The starting design was an 88-residue minibinder that lay with its third and fourth helices against a Pseudonocardia acyl-CoA thioesterase.

Target sequence: MSTSVAAPFVVAVPLRWTDQDAYRHVNHARVVTLIEEARVAMAFTAAGEEGLTGFASGLLVAGLNVDYRRQLPWRAEPLRVEITVRELRAAAFTLDYVLRDGSGAGSPVAVTASTRMALYDLQAQRPRRLTDPERDFLGRHREDVS

Starting binder: HLSPEEIRYERALFIIGLRALAENAESKADPEDGVRFARAVLARMNPKSEFYKSLDGWLEMFKDLGDPNEEQPRRFFISMALDKLRRV

Predicted starting complex, target first:
């Protein structure tokens, strides 16, 4: 549905020593925490730098899917995570993640994932609509749909 | 400022609208029936009311999670809506 060409939000996510198993591969459950770190970098940190504080006041994960495409070896260098937005609706949107085995845009894809995000006002205890600035922010990273 | 009577009226409409959203999402294959009813309820409410804002948010959430492939997220929010109804 989008008419614009989007660029992914890109973030380098450091691995923690405790993310690895005895064979120096990242534990599958720990991958979800790396995805969360990347989401925080986008929705809280980057959005917050533009004055958008509403995501930090209530953004729920209503669903999570993870596809482990290859073993992810532990690395001292941060891994590249690319986030795109799709199905951007009034009170919900989907984040698609590509976690690469390496720091470069050409590094192999190790994990793909998606999270269905829901806008919620925790204080008022109700779902809420995206504001126009929030929609613009997410739209800059929207997956190109034909 | 809404009077106590106006608040009671808006609360009653909120309850009616939210119950319809949750029940239709739970028992029907087409949640649009609940959405249409809730929209009609909103049309009778004061747009500045906190109850209006709340029902509007729930309506949009049930619309946005109406995809059959998202049954699990929808069931989670049905549970949240029913919990809200018990407390309002």
């Amino acid at each position: 549905m989008s008419t614009s060409v989007a660029a992914p939000f890109v973030v380098a996510v450091p691995l923690r020593w405790t993310d690895q198993d005895a064979y120096r591969h990242v534990n599958h459950a720990r991958v979800v925490t790396l995805i969360e770190e990347a989401r925080v970098a986008m929705a809280f940190t980057a959005a917050g730098e533009e004055g958008l504080t509403g995501f930090a006041s209530g953004l729920l994960v209503a669903g999570l899917n993870v596809d482990y495409r290859r073993q992810l070896p532990w690395r001292a260098e941060p891994l590249r995570v690319e986030i795109t937005v799709r199905e951007l609706r009034a009170a919900a949107f989907t984040l698609d993640y590509v976690l690469r085995d390496g720091s470069g845009a050409g590094s192999p894809v190790a994990v793909t994932a998606s999270t269905r995000m829901a806008l919620y006002d925790l204080q008022a205890q109700r779902p809420r609509r995206l504001t126009d600035p929030e929609r613009d922010f997410l739209g800059r990273h929207r997956e190109d749909v034909s | 400022h809404l009077s106590p009577e106006e608040i009671r009226y808006e609360r009653a409409l909120f309850i009616i609208g939210l119950r319809a959203l949750a029940e239709n999402a739970e028992s029907k294959a087409d949640p649009e029936d609940g959405v249409r009813f809730a929209r009609a309820v909103l049309a009778r409410m004061n747009p500045k009311s906190e109850f209006y804002k709340s029902l509007d948010g729930w309506l949009e959430m049930f619309k946005d999670l109406g995809d059959p492939n998202e049954e699990q997220p929808r069931r989670f929010f049905i549970s949240m809506a029913l919990d809200k109804l018990r407390r309002v």

Every structure and outcome here reflects a computer model's view of the interface, with nothing measured at the bench.

On the binder's helix 3, Glu50, Asp56 and Glu60 formed salt bridges with target Arg126 or Arg129, while Trp58 and Met61 rested on target Pro127. Binder Asp64 hydrogen-bonded to the backbone of the target loop Ala90–Ala92. From helix 4, Pro73, Phe77 and Met80 covered a patch of target strands comprising Leu60, Ala62, Ala118 and Tyr120.

We'll compare each design with the parent sequence, meaning the best one up to that point.

## Design 1

In the presence of Ser54→Met/Glu60→Arg/Leu65→Ala, predicted binding appeared greatly diminished, and the model found no reliable pose. Ser54 had touched target Arg126, and Leu65 had grazed target Arg116. Glu60 had paired with target Arg129, so reversing its charge plausibly turned attraction into repulsion.

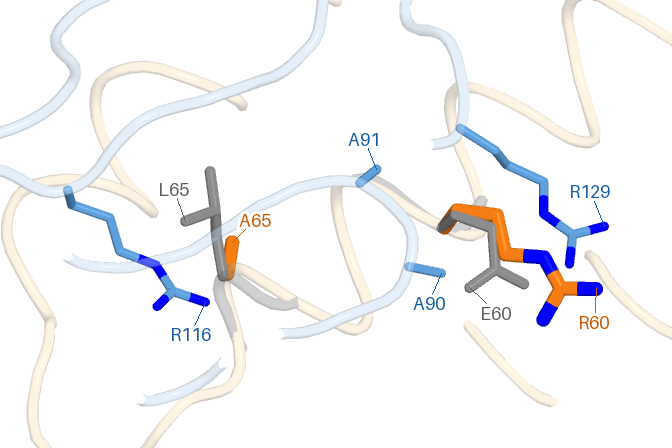
Glu60→Arg and Leu65→Ala near target Arg116 and Arg129, with old side chains gray, new ones orange and target residues blue. Each close-up shows one of several predicted models, with close polar atoms joined by dashes; a bond that most other predictions lack is treated as absent in the text.

## Design 2

From what the model said, Asp64→Met likely diminished binding sharply, leaving the binder's placement uncertain. Aspartate can accept hydrogen bonds from several backbone NH groups at once, and methionine presumably could not take over that role at the target's Ala90–Ala92 loop.

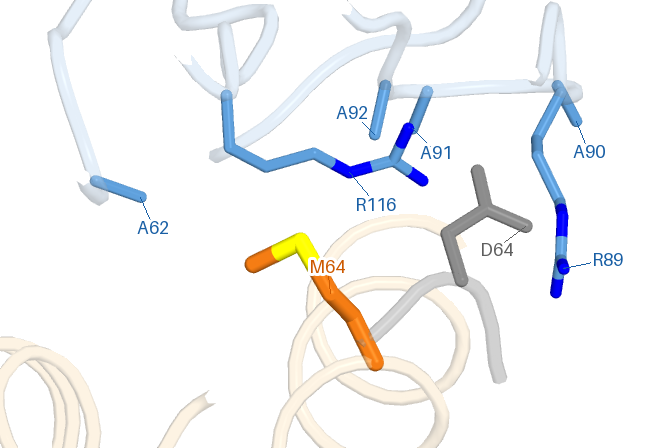
Asp64→Met beside target Arg89, Ala90, Ala91 and Ala92.

## Design 3

For the Glu60→Leu/Asp64→Tyr/Leu65→Val variant, we expected far weaker binding than the parent sequence's. No dependable pose emerged. Besides shortening residue 65, the design removed both the acid that paired with target Arg129 and the acid that held the loop, and either loss could have mattered.

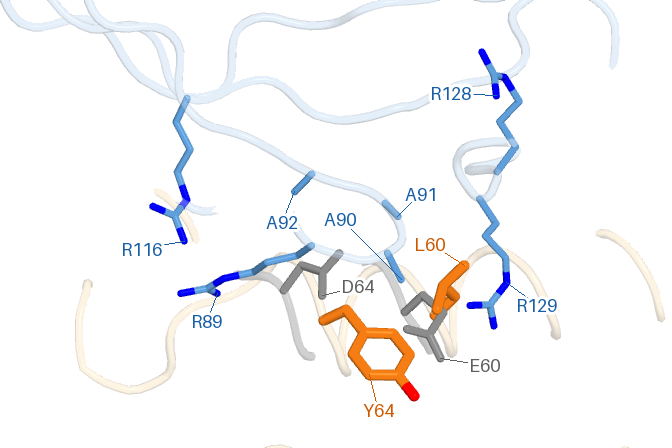
Asp64→Tyr and Glu60→Leu with target Arg89–Ala92 and Arg129.

## Design 4

The sequence containing Glu60→Lys/Pro73→Ala/Phe77→Leu was predicted to bind much more loosely, with no settled position. Lysine put a positive charge where glutamate had met target Arg129. The other replacements shrank side chains that had covered target Ala62, so both charge and packing may have suffered.

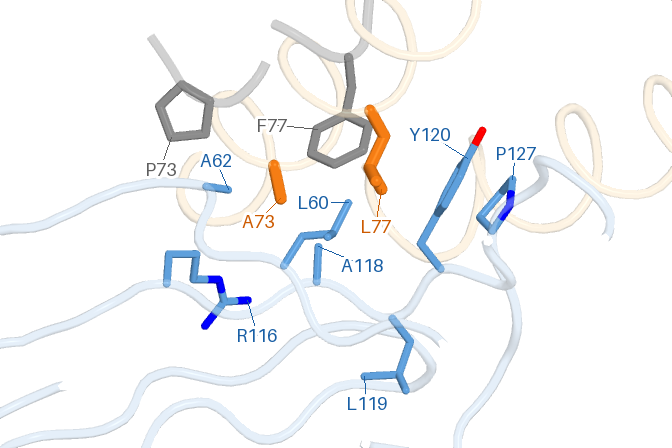
Phe77→Leu and Pro73→Ala over target Leu60, Ala62 and Ala118.

## Design 5

With Pro73→Tyr/Met80→Trp/Lys84→Thr, modelled binding appeared diminished, and the pose was uncertain. Lys84 had only brushed target Gln125, but Pro73 had lain on target Ala62, and Met80 on target Leu60 and Tyr120. Large rings may have crowded those sites.

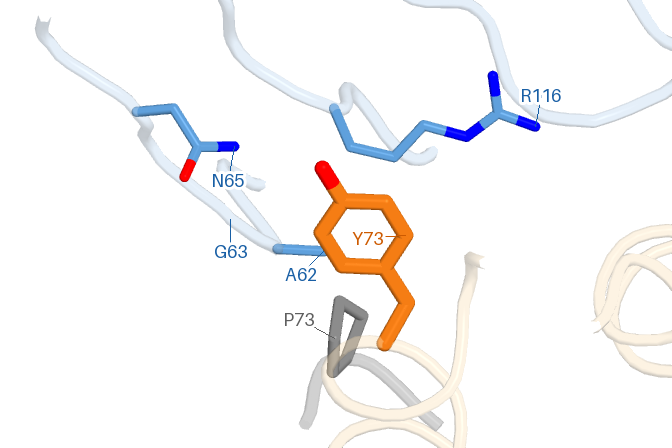
Pro73→Tyr near target Ala62, Gly63, Asn65 and Arg116.

## Design 6

According to the model, Glu50→Arg/Trp58→Tyr/Met61→Gly likely enhanced binding, and this became the parent sequence. Tyr58 kept the contact with target Pro127, while Arg50 gave up the salt bridge to target Arg126 and Gly61 made no lasting contact. Those changes hardly explained a gain. Elsewhere, however, binder Gln72 now lay against target Gly63 and hydrogen-bonded to the backbone of target Leu64, while binder Glu60 reached target Ala91.

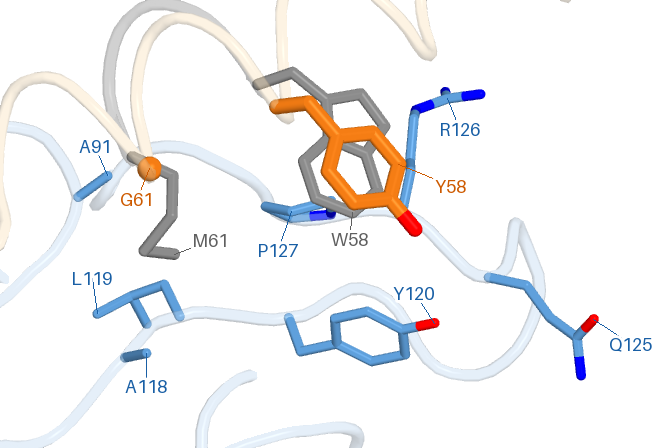
Met61→Gly and Trp58→Tyr near target Ala118, Tyr120 and Pro127.

## Design 7

For the Gly61→Met variant, we expected much stronger binding than the parent sequence's, and it was carried forward. The restored methionine packed against target Pro127, and binder Asp64 gained contacts with target Ala92, although Phe77 left target Ala118. Methionine probably filled a hydrophobic gap and steadied the helix, suggesting that design 6 had advanced despite its glycine.

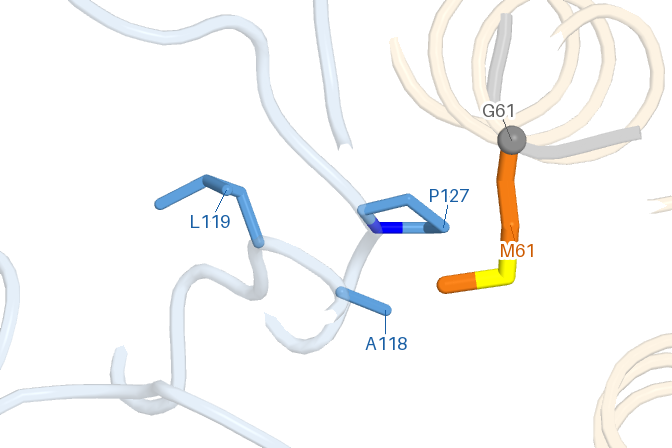
Gly61→Met beside target Ala118, Leu119 and Pro127.

## Design 8

The sequence containing Ser54→Met/Leu65→Met/Phe76→Trp bound far more loosely in the prediction. Met54 still touched target Arg126, residue 65 shifted from target Ala62 to Arg116, and residue 76 traded target Val61 for Ala118. Binder Gln72 lost its hold on target Gly63, Leu64 and Asn65, perhaps because the new side chains displaced helix 4.

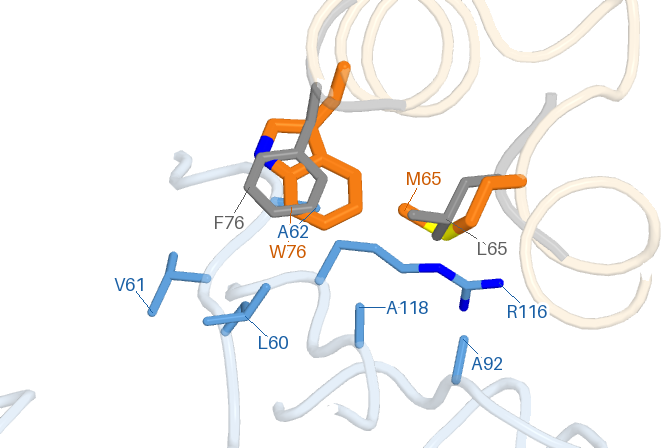
Phe76→Trp and Leu65→Met with target Leu60, Ala62, Arg116 and Ala118.

## Design 9

In the presence of Lys53→Tyr/Lys63→His/Phe76→His, computed binding appeared much diminished, without a trustworthy pose. Lys53 had sat against the like-charged target Arg126, and Lys63 had scarcely reached target Arg89. Phe76 had covered target Leu60, Val61 and Ala62, a nonpolar surface that probably suited histidine less well.

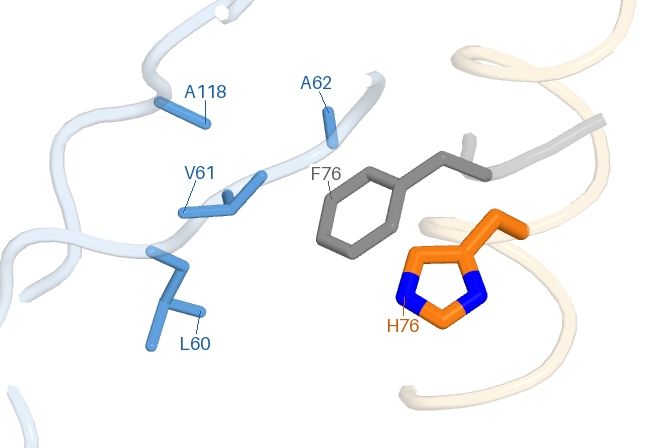
Phe76→His over target Leu60, Val61, Ala62 and Ala118.

## Design 10

The model suggested that Gly57→Ser/Met61→His/Phe76→Ile greatly diminished binding, and it could not place the binder securely. Gly57 had only skimmed target Pro127, whereas Met61 had packed against it. A polar ring at 61 and the loss of the flat ring at 76 may each have spoiled hydrophobic packing.

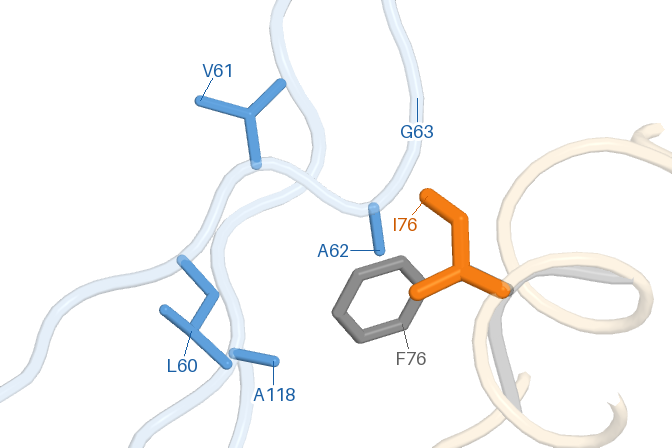
Phe76→Ile near target Leu60, Val61 and Ala62, with the variant laid onto the earlier design's pose.

## Design 11

For the Tyr58→Trp variant, we expected binding to be far weaker than the parent sequence's. Both rings touched target Pro127, but the surroundings shifted: binder Asp64 stopped packing against target Ala92 and Leu65 left target Ala62, while Pro73 and Phe77 gained contacts. The larger ring may have changed how the binder sat. This lone reversal suggested that tyrosine had contributed to the gain in design 6.

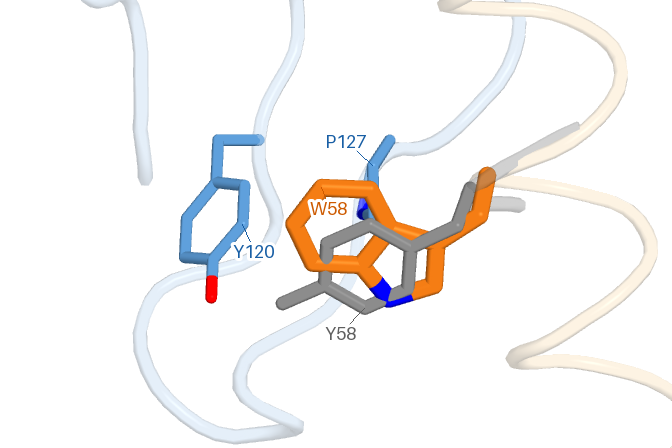
Tyr58→Trp beside target Tyr120 and Pro127.

## Design 12

The sequence containing Arg50→Gly/Phe76→Met/Lys84→Ile was modelled as binding much more loosely. Residue 50 stayed marginal, but Met76 no longer reached target Val61, and Ile84 could not make lysine's hydrogen bond to the backbone of target Gln125. Binder Asp64 also lost its bond to target Ala90. These losses may have added up.

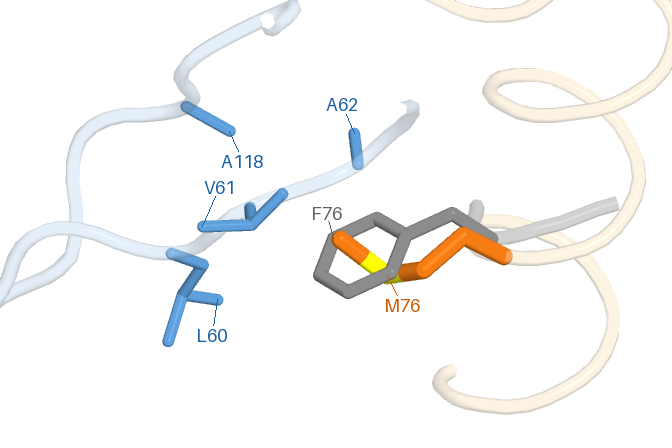
Phe76→Met over target Leu60, Val61, Ala62 and Ala118.

## Design 13

With Tyr58→Arg/Asp64→Lys/Gln72→Lys, predicted binding appeared severely diminished, and no credible pose remained. The old residues had engaged the target's Pro127, its Ala90–Ala92 loop and its Gly63–Asn65 strand, respectively. Replacing them all with positive side chains probably broke those contacts and added repulsion from the target's arginines.

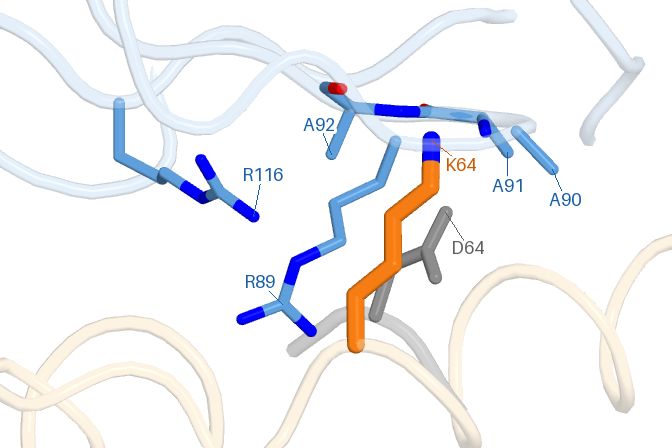
Asp64→Lys near target Arg89–Ala92 and Arg116, with the variant laid onto the earlier design's pose.

## Design 14

From what the model said, Pro4→Ala/Arg50→Glu/Gly57→Leu likely enhanced binding, making this the new parent sequence. Residue 4, in helix 1, had no stable target contact before or after. Glu50 restored the salt bridge to target Arg126, and Leu57 packed along target Arg126, Pro127, Arg128 and Arg129, where glycine had offered almost nothing. Binder Ser54 now hydrogen-bonded to target Arg126, and Tyr58 leaned against it too. Charge pairing and packing could both have helped.

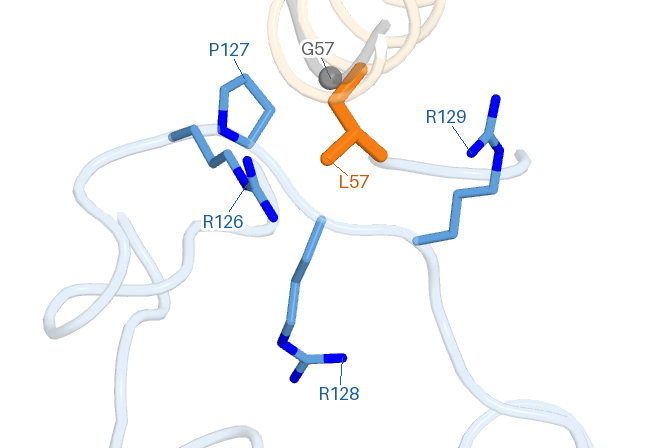
Gly57→Leu against target Arg126, Pro127, Arg128 and Arg129.

## Design 15

For the Pro73→Trp variant, we expected much weaker binding than the parent sequence's. Proline, early in helix 4, had been resting against target Arg116, whereas tryptophan yielded no convincing pose. As with tyrosine in design 5, a bulky ring may simply have lacked room.

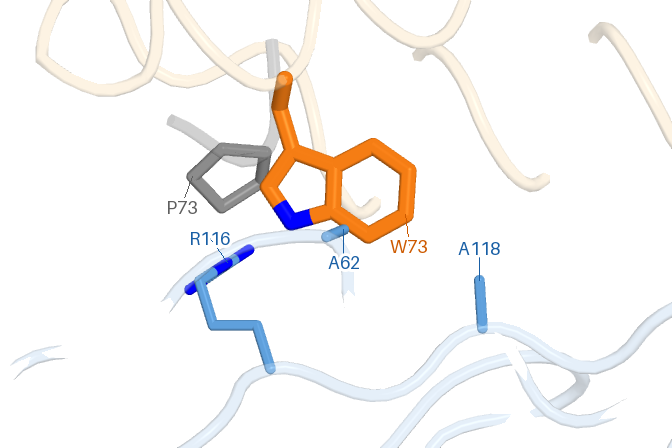
Pro73→Trp near target Ala62, Arg116 and Ala118.

## Design 16

The sequence containing Leu57→Ile/Asp64→Tyr/Met80→Val was predicted to bind far more loosely. Ile57 kept only target Pro127 and Arg128, and Val80 lost target Leu60 and only grazed Tyr120. Tyr64 formed new hydrogen bonds with target Glu87 and Thr94, but gave up those to Ala90 and Ala91. Binder Glu60 also lost its salt bridge to target Arg129. The new contacts apparently could not make up for the old.

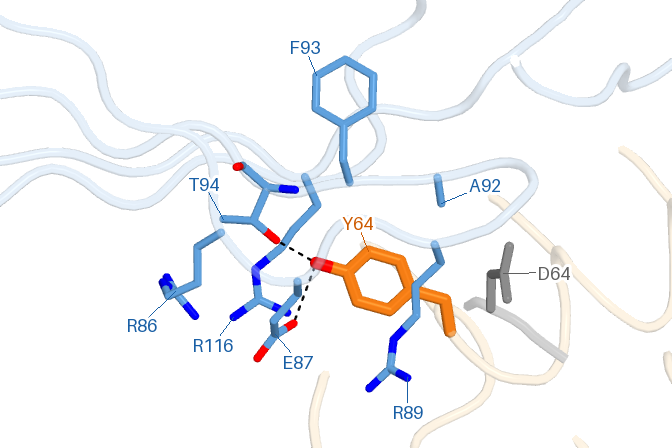
Asp64→Tyr among target Glu87, Arg89, Ala92, Phe93 and Thr94.

## Design 17

In the presence of Leu57→Gly/Asp64→Gly/Lys84→Arg, modelled binding appeared greatly diminished. Gly57 retained just a glancing contact with target Pro127, Gly64 kept only its backbone hydrogen bond to target Arg116, and Arg84 let go of target Gln125. The glycines may also have loosened helix 3.

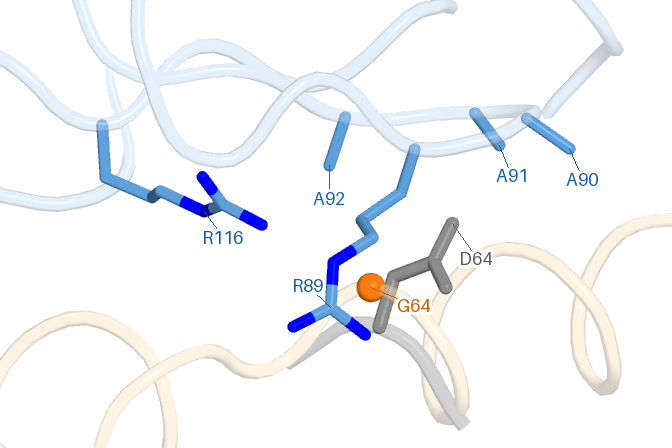
Asp64→Gly beside target Arg89–Ala92 and Arg116.

## Design 18

According to the model, Gln72→His likely diminished binding. Glutamine had lain on target Gly63 and hydrogen-bonded to both Asn65 and the backbone of Leu64. Histidine only brushed target Ala62 and Gly63, presumably because its rigid ring could not reproduce the reach and geometry of the flexible amide.

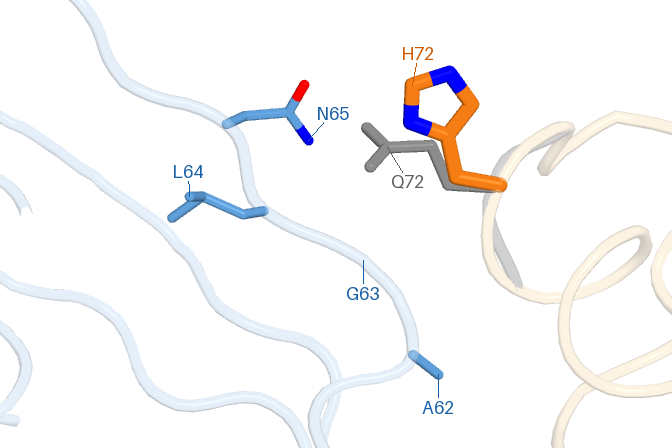
Gln72→His beside target Ala62, Gly63, Leu64 and Asn65.

## What this target wants

Design 14 was the best overall, with a confidently modelled interface and far stronger predicted binding than the start. Its net replacements were Pro4→Ala/Gly57→Leu/Trp58→Tyr.

Final binder: HLSAEEIRYERALFIIGLRALAENAESKADPEDGVRFARAVLARMNPKSEFYKSLDLYLEMFKDLGDPNEEQPRRFFISMALDKLRRV

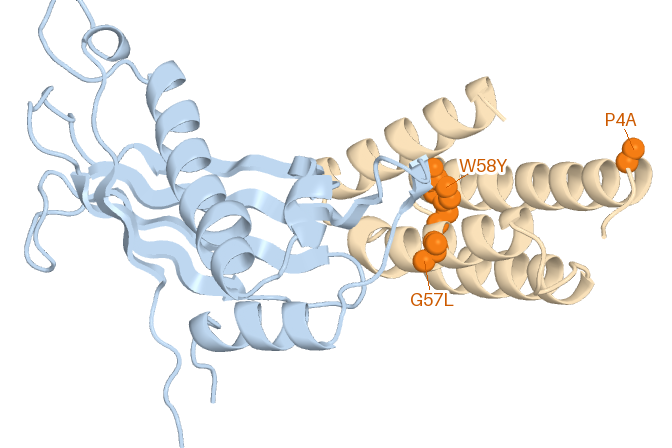
The final complex, with the target pale blue, the binder pale orange and side chains that differ from the start as orange spheres.

On binder helix 3, the predictions favored hydrophobic packing around target Pro127, with tyrosine over tryptophan at 58, methionine over glycine at 61 and, less directly, leucine at 57. Acids at 50, 56 and 60 matched target Arg126 and Arg129, although none was tested alone. Position 64 called for aspartate to hydrogen-bond to the target's Ala90–Ala92 loop, and every design that replaced it fared far worse.

On binder helix 4, the predictions favored glutamine at 72 for hydrogen bonds to the target strand, and a compact proline at 73. Phe76 and Met80 covered the hydrophobic surface around target Leu60, and Lys84 reached the backbone of target Gln125, though the evidence for these came only from combined replacements.

The predictions argued against bulky rings at binder position 73, against stripping side chains from the Pro127 contact and, more tentatively, against positive charges at binder positions 60 and 64, close to the target's arginines.